# Side-chain replacements in a minibinder against a methionyl-tRNA formyltransferase-like protein

The target was a methionyl-tRNA formyltransferase-like protein from the Rhizobium/Agrobacterium group, and the sequence used may be one domain of it.

Target sequence: MEQLDEIIRSATGAIGPEYFQLPVAGRDPSLYERVYCYELYHQMRSRWPETHLSLSGEIPKRGHEITMAKFDNAVVPDFLIHEPGNMDHNHAILEIKSSQATAFGIRKDFATLDQFCVQVGYQRAIYLFYGGVIDLDLVRKLAAQRPIQACIEIWLHSEPGAEANFIEAVGPY

The site lay along one target helix and the loops around it, where a 67-residue minibinder with three helices was modelled. All structures were computed, and so was every verdict on whether binding rose, fell or held; nothing was measured.

Starting binder: MKKKNFELSEEIREKLIELLMKYFSGWKVSRETAEDMLDSFVEEYRNGKSEFGDPEEFLEYLEENTQ

Computed backbone of the complex, before any changes:
Amino acid sequence: MEQLDEIIRSATGAIGPEYFQLPVAGRDPSLYERVYCYELYHQMRSRWPETHLSLSGEIPKRGHEITMAKFDNAVVPDFLIHEPGNMDHNHAILEIKSSQATAFGIRKDFATLDQFCVQVGYQRAIYLFYGGVIDLDLVRKLAAQRPIQACIEIWLHSEPGAEANFIEAVGPY
Amino acid sequence: MKKKNFELSEEIREKLIELLMKYFSGWKVSRETAEDMLDSFVEEYRNGKSEFGDPEEFLEYLEENTQ
């Protein structure tokens, strides 16, 4: 979907500083990421064109045959872009992570993104980091440690008021 | 607080490695890769960066998600 990149750019550009929550030590990072994710969803929905594709936040594991795959760890992407009930129209998935993510968290997200592209059939996998700079050396190291079969786009939303931008892709290409 | 000198017992370390390999079994993560992931977790914990809590909470997370 050609419009998706523009929607991501304009939506991320509209996220106010009060939603730009970064994890602090001793607190659950997903709590802070959820604040950003809910606002991103709102901004993307407010710009969503008339289309048969839906933007979905989380899909219940048991309500989707694909979640019965080998990754039974209740892996659910932050966002799915697809036609509900039609496996042939799986356009994109998004994972959202603060730039302070851990190695385990990044590897877990890679597994989810790869599975959804390779085994479920999503056309694009977008890994969007927010909050400052990415440790790109860590990201590249983790991508190289095992065969990622999908092309995973790395995007960065560095600060409130800026738009998210594509940085690079990892995987076989 | 005290995290800077934290060390895993050998027993807990071994259990976490096994659980990591099970967690990523669909990707067939090697023992060497699981050891590297666990070393990263320990270093991140020592520096106050803990996405999945303390080592006991991490163990519980992995146990709940590898049955």
């Amino acid at each position: 979907m050609e419009q998706l990149d523009e929607i991501i750019r304009s939506a991320t550009g509209a996220i106010g500083p009060e939603y730009f929550q970064l994890p602090v030590a001793g607190r659950d990072p997903s709590l802070y990421e959820r604040v950003y994710c809910y606002e991103l969803y709102h901004q993307m929905r407010s710009r969503w064109p008339e289309t048969h594709l839906s933007l979905s936040g989380e899909i219940p594991k048991r309500g989707h045959e694909i979640t019965m795959a080998k990754f039974d760890n209740a892996v659910v992407p932050d966002f799915l872009i697809h036609e509900p009930g039609n496996m042939d129209h799986n356009h994109a998935i998004l994972e959202i992570k603060s730039s302070q993510a851990t190695a385990f968290g990044i590897r877990k997200d890679f597994a989810t993104l790869d599975q959804f592209c390779v085994q479920v059939g999503y056309q694009r996998a977008i890994y969007l980091f927010y909050g400052g700079v990415i440790d790109l050396d860590l990201v590249r190291k983790l991508a190289a440690q095992r065969p990622i079969q999908a092309c995973i786009e790395i995007w960065l939303h560095s600060e409130p008021g800026a738009e998210a931008n594509f940085i690079e892709a990892v995987g076989p290409y | 607080m005290k995290k800077k000198n934290f060390e895993l017992s050998e027993e807990i370390r071994e259990k976490l490695i096994e659980l990591l390999m099970k967690y990523f079994s669909g990707w067939k993560v090697s023992r060497e890769t699981a050891e590297d992931m666990l070393d990263s977790f320990v270093e991140e914990y020592r520096n106050g960066k803990s996405e999945f809590g303390d080592p006991e909470e991490f163990l519980e997370y992995l146990e709940e998600n590898t049955q």

In the starting model, target F104 was surrounded by binder L20, Y23, F24, F52, F58, Y61 and L62. To one side, binder W27 lay against target F110, A111, D114 and I148. To the other, binder E44 and E51 made hydrogen bonds around target T102 and A103. Each step applied a pair of replacements to the parent, meaning the best design up to that point.

## The binder's central loop and first helix

Step 1. E51->K + F52->L, compared with the parent, was predicted to reduce affinity for the target sharply. In the parent, the loop residue E51 formed a salt bridge with target K97 and hydrogen bonds with target T102, while its neighbour F52 rested on target F104 and G105. The variant could not be placed reliably. Lysine might have relieved a repulsion from nearby target E33, but losing the carboxylate's bonds, the aromatic ring or both probably mattered more.

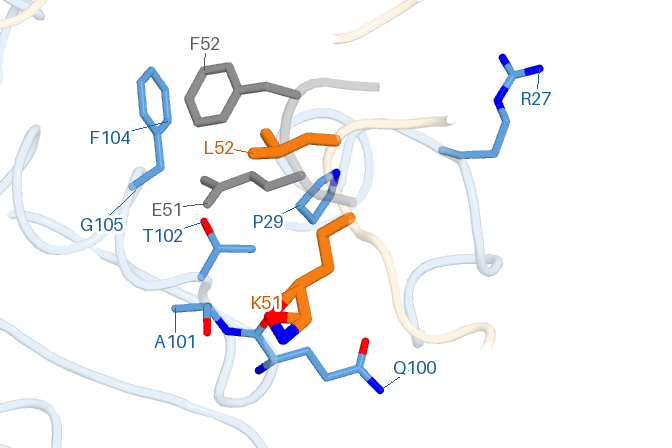
Binder E51->K + F52->L near target P29, T102, F104 and G105, with old side chains in gray, new ones in orange and target residues in blue. The close-ups each come from a single predicted structure, whose polar contacts are dashed; the text goes by what most predictions agree on, which may be fewer bonds.

Step 2. F24->Y + K49->R yielded a binder predicted to grip the target far less firmly than the parent. Binder F24, in the first helix, had sat among target F104, R107 and K108, and binder K49 had touched target Q100 from the loop. No trustworthy pose emerged. Both replacements were chemically conservative, though an added hydroxyl can be costly if it is buried without a partner.

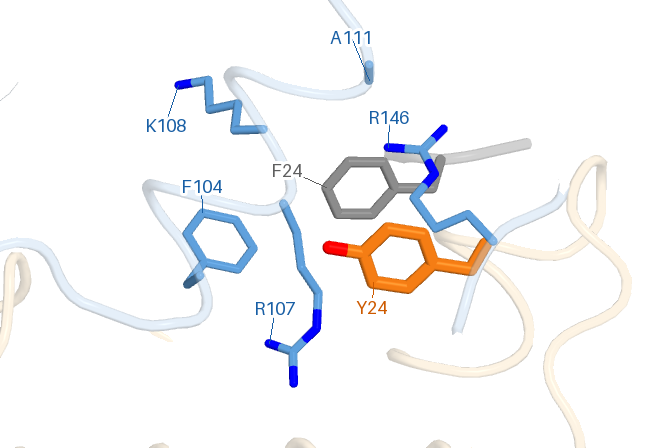
Binder F24->Y beside target F104, R107, K108 and A111.

Step 3. Here Y23->F + G26->I was examined, and predicted binding was essentially unaffected. Binder Y23 had contacted target N73 and F104, whereas F23 contacted F104 and K108, perhaps an even trade. Further along the first helix, neither glycine nor isoleucine at position 26 made lasting contact with the target. The parent was kept.

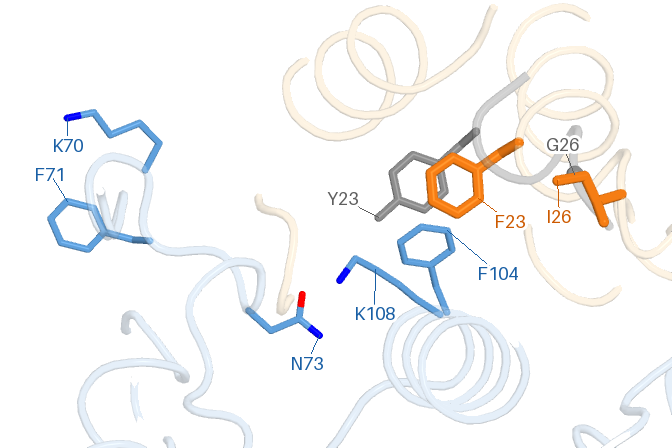
Binder Y23->F + G26->I with target F71, N73, F104 and K108.

## The polar rim and the aromatic core

Step 4. N5->D + D36->E was predicted to reduce affinity relative to the parent. Binder N5, in a loop, had no steady partner on the target, but D36 in the second helix had a salt bridge to target K141 and a hydrogen bond to target Q145. Glutamate keeps the charge while reaching further, which may have spoiled that geometry. The variant's placement was too uncertain to check this.

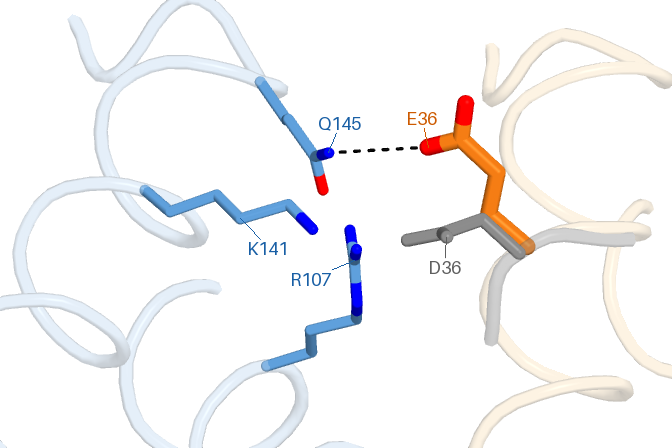
Binder D36->E near target R107, K141 and Q145.

Step 5. Y23->E + F24->Y gave a binder expected to hold the target much less firmly than the parent. Both original rings had lain against target F104, and the variant had no dependable pose. Glutamate removed one ring and brought a charge to a largely nonpolar patch, a plausible penalty. F24->Y, shared with step 2, may also have contributed.

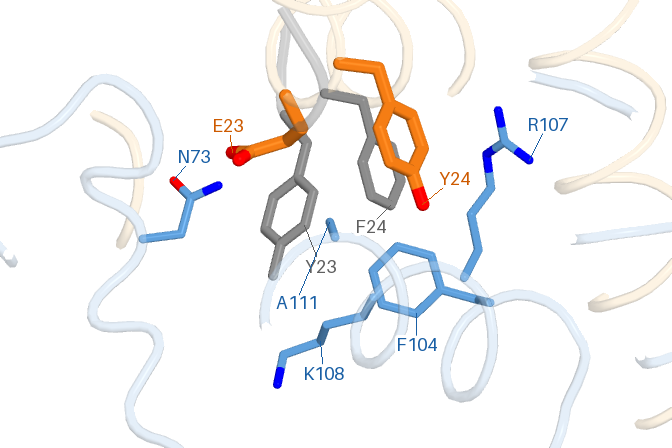
Binder Y23->E + F24->Y, overlaid on the parent's pose, with target N73, F104, R107 and K108.

Step 6. The pair examined was L20->F + W27->H, and computed binding was greatly diminished. Binder L20 had touched target F104. Binder W27 had spread across target F110, A111, D114 and I148, with a backbone hydrogen bond to target R146. New contacts could not be assigned, but the smaller, more polar histidine probably could not cover the same surface, and phenylalanine may have crowded position 20.

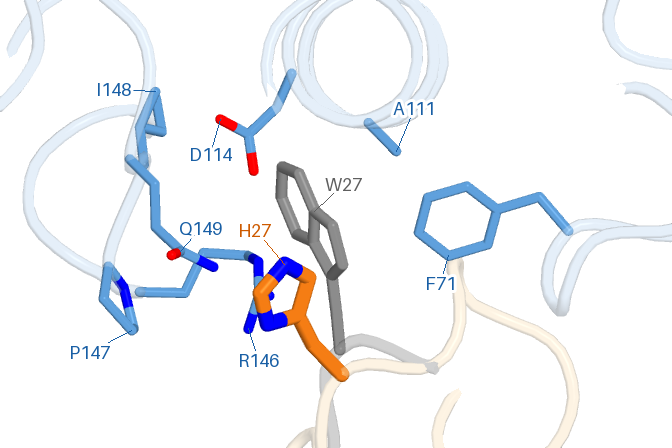
Binder W27->H, overlaid on the parent's pose, among target A111, D114, R146 and I148.

Step 7. S25->T + F58->V, set against the parent, was predicted to lower affinity steeply. Binder S25 in the first helix had no stable target contact, while F58 reached target F104 from the third helix. The model left the variant's position unresolved. A short, branched valine could have opened a gap beside target F104, and both new residues are relatively poor helix formers.

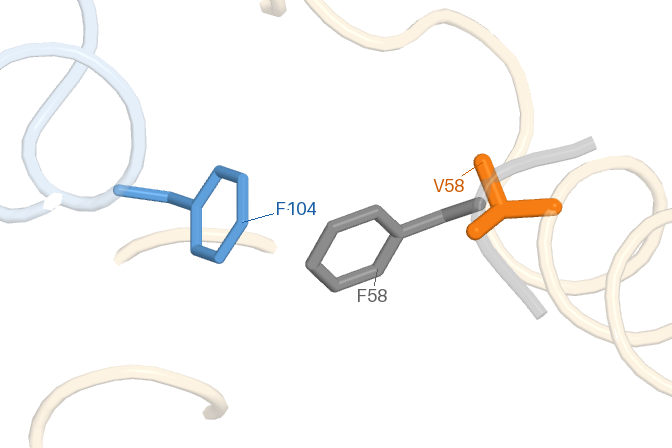
Binder F58->V, overlaid on the parent's pose, next to target F104.

## Along the target helix and its neighbouring loops

Step 8. G26->I + M37->Y yielded a binder predicted to grip the target far more firmly than the parent. Where glycine had made no steady contact, binder I26 lay against target D114, Q115 and Q119. In the second helix, Y37 kept methionine's contact with target R107 and added a hydrogen bond to target R146. Tyrosine suits such a spot, since its ring can lie along one arginine while its hydroxyl reaches another.

The pose also shifted. Binder S25 gained packing and a hydrogen bond with target D72, and binder Y23 reached target K108. Binder L20 and Y23 lost their packing against target F104, as did binder W27 against target D114. I26 had found no partner in step 3, so its new contacts may have depended on Y37 and the shift, although neither replacement was tested alone. Both were carried forward in the new parent.

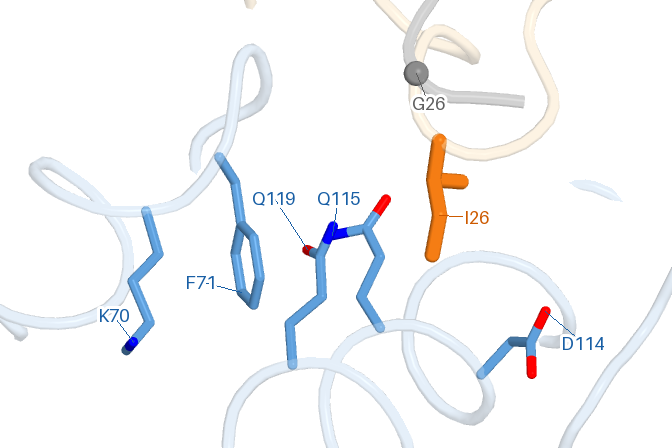
Binder G26->I with target D114, Q115 and Q119.

Step 9. Here W27->M + E51->G was examined, and modelled binding fell far below that of the parent. Binder W27 had been lodged among target F110, A111, R146, P147 and I148, hydrogen bonding to D114. Binder E51 had touched target P29 and bonded to T102. No reliable complex was obtained. Methionine lacks the indole's flat face and NH donor, and glycine has no side chain, so both ends of the interface probably suffered.

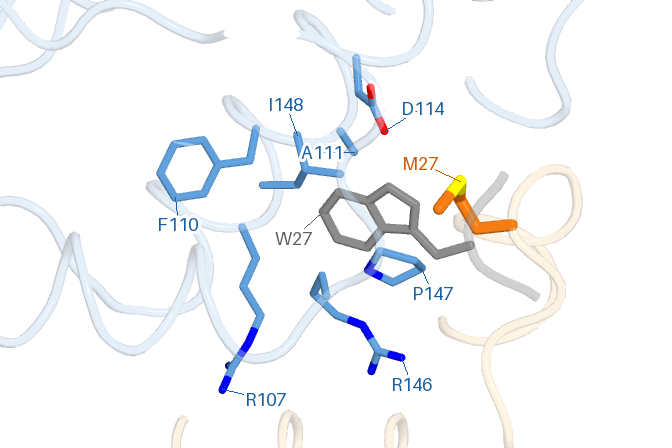
Binder W27->M, overlaid on the parent's pose, among target F110, A111, D114, P147 and I148.

Step 10. Y23->F + G53->A, compared with the parent, was predicted to enhance affinity. Binder F23 retained the backbone hydrogen bond to target N73 and the contacts with N73 and K108, and it added target V75 and F104. In the loop, binder G53 had only grazed target G26, and A53 made no lasting contact.

Removing the hydroxyl may have let the ring settle against nonpolar neighbours. Y23->F had brought no net gain in step 3, however, so the benefit may have required the shifted pose, or may have come from alanine stiffening the loop. Both replacements passed into the new parent.

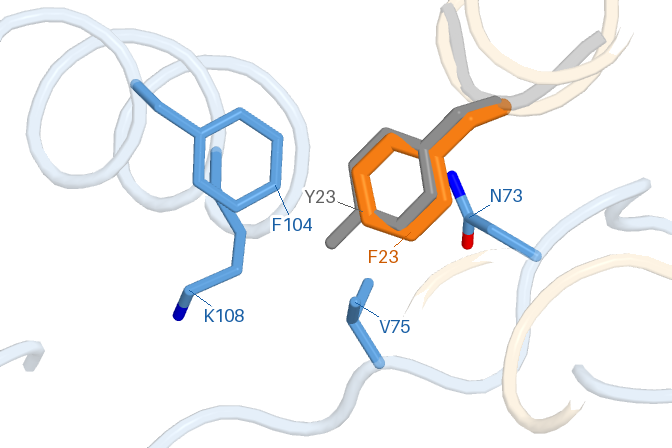
Binder Y23->F among target N73, V75, F104 and K108.

## The surroundings of target F104 and D114

Step 11. L20->F + L62->A produced a binder expected to hold the target far more weakly than the parent. Binder L20 now only brushed target F104, while L62 in the third helix still packed against it. The variant could not be positioned with confidence. Enlarging one leucine and shortening the other may have disturbed the cluster around target F104, or the packing between the binder's own helices.

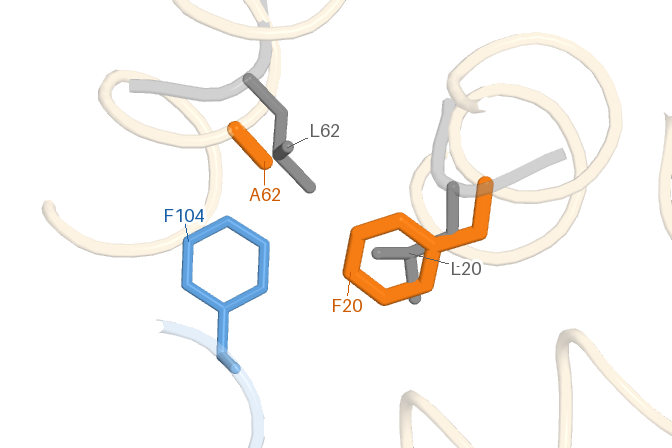
Binder L20->F + L62->A, overlaid on the parent's pose, near target F104.

Step 12. This step examined I26->L + V29->W, which greatly diminished predicted binding. Binder I26 had rested on target D114 and Q115, and the loop residue V29 had made only glancing contact with target R146. Without a credible pose, the cause remained open. Tryptophan may have been too bulky at position 29, or leucine's different branching may have fitted poorly at position 26.

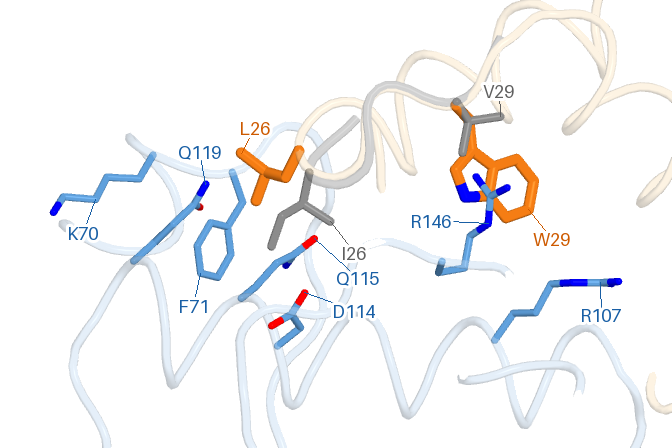
Binder I26->L + V29->W, overlaid on the parent's pose, with target D114, Q115, Q119 and R146.

## The first helix, second helix and central loop

Step 13. S25->G + E44->Q was predicted to reduce affinity severely relative to the parent. Binder S25 had hydrogen bonded to target D72, and E44 in the second helix had touched target T102 and bonded to the backbone of A103. The variant's contacts were undetermined. Glycine removed a hydroxyl and may have loosened the helix, while neutral glutamine would be expected to accept a backbone hydrogen bond less strongly than glutamate.

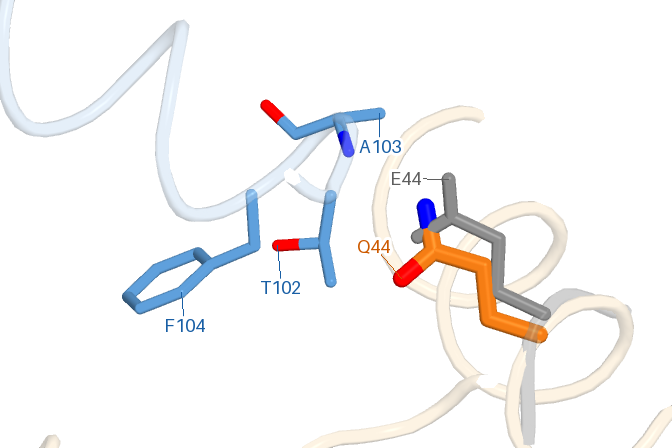
Binder E44->Q, overlaid on the parent's pose, beside target T102, A103 and F104.

Step 14. F23->Y + F24->Y yielded a binder modelled to grip the target less firmly than the parent. Both rings lost target F104, and position 23 also lost target V75, although their other contacts survived. Binder L62 came away from target F104 too. The backbone hydrogen bond with target G26 passed from binder G48 to S50, binder I26 gained target Q119, and binder E51 gained target F104. These gains apparently did not compensate, suggesting that hydroxyls were poorly suited to this part of the aromatic cluster.

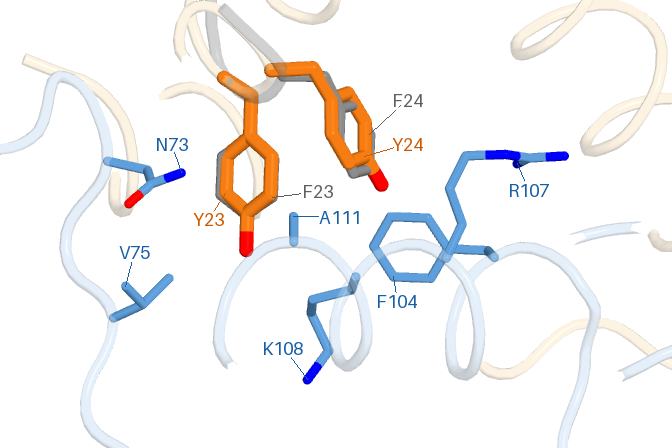
Binder F23->Y + F24->Y with target N73, V75, F104, K108 and A111.

Step 15. Here I26->K + S40->Y was examined, and computed binding was much diminished. Binder K26 lost isoleucine's contacts with target D114 and Q115 and formed no steady salt bridge in their place. Binder S40, in the second helix, had skimmed target A103 and R107. The variant adopted a different pose, with Y40 against target C37, Y38, Y41 and F79 and hydrogen bonded to the backbone of D78. The large ring may not have fitted the original arrangement, so its new contacts replaced the old binding mode instead of adding to it.

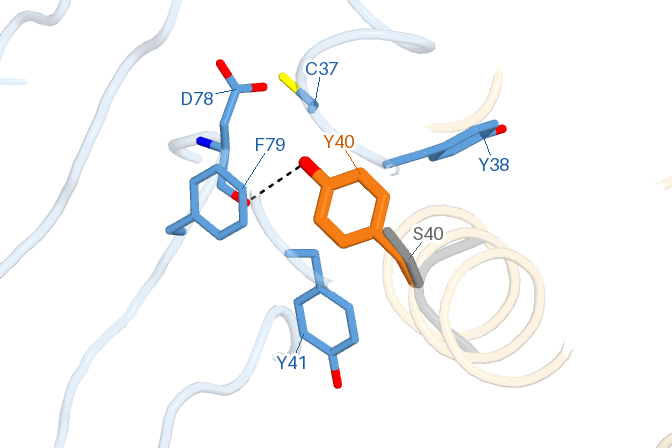
Binder S40->Y, with the parent overlaid on the variant's pose, among target C37, Y38, Y41, D78 and F79.

Step 16. I26->G + F52->H, compared with the parent, was predicted to reduce affinity. Glycine gave up the contacts with target D114 and Q115, and binder H52 only grazed target F104, against which phenylalanine had packed. The binder loop also lost hydrogen bonds to the backbone of target G26 and G105. Binder L20 regained target F104 and binder E51 regained its salt bridge to target K97, but these seemingly did not offset the losses. The parent was retained.

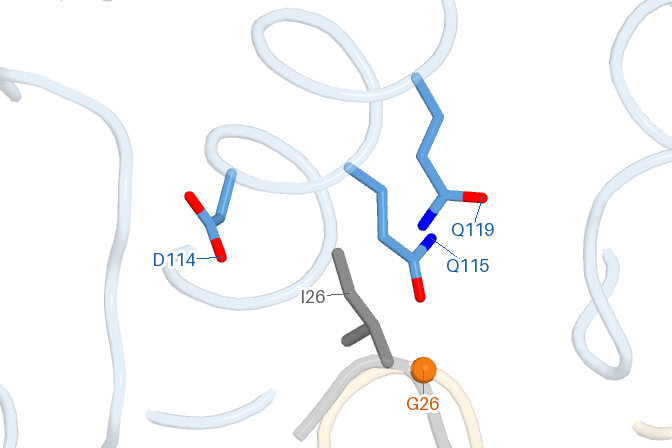
Binder I26->G near target D114, Q115 and Q119.

## The whole interface

The best design was the one made in step 10. It carried Y23->F + G26->I + M37->Y + G53->A, had a confidently modelled interface, and was predicted to bind far better than the starting binder.

Final binder: MKKKNFELSEEIREKLIELLMKFFSIWKVSRETAEDYLDSFVEEYRNGKSEFADPEEFLEYLEENTQ

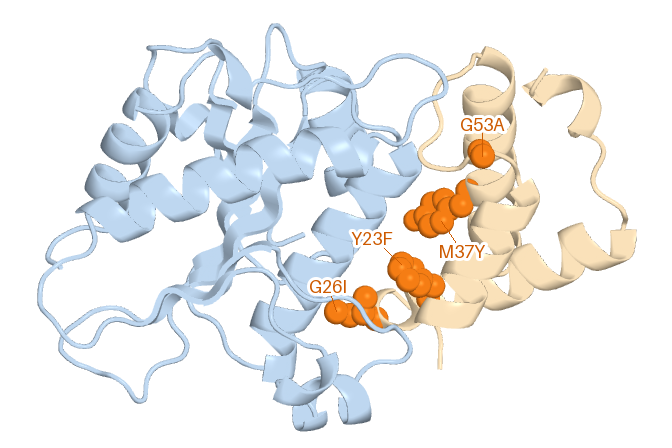
The final complex, with the target in pale blue, the binder in pale orange and the side chains that differ from the start as orange spheres.

Because replacements came in pairs, preferences at single positions remain inferences. The predictions favored a nonpolar enclosure for target F104, built from binder F23, F24, F52, F58, Y61 and L62. Further along the target helix, they favored tryptophan at binder position 27, isoleucine at 26 against target D114 and Q115, and tyrosine at 37 reaching target R107 and R146. Around this core, they favored keeping the hydrogen bonds from binder S25 to target D72, and from binder E44 and E51 to the target stretch from T102 to G105.

The predictions argued against smaller or more polar side chains in the aromatic cluster or at binder position 27, against extra bulk at 20, 29 and 40, and against giving up the glutamates at 44 and 51. Overall, they favored preserving the aromatic core while adding packing and hydrogen bonds at its edge.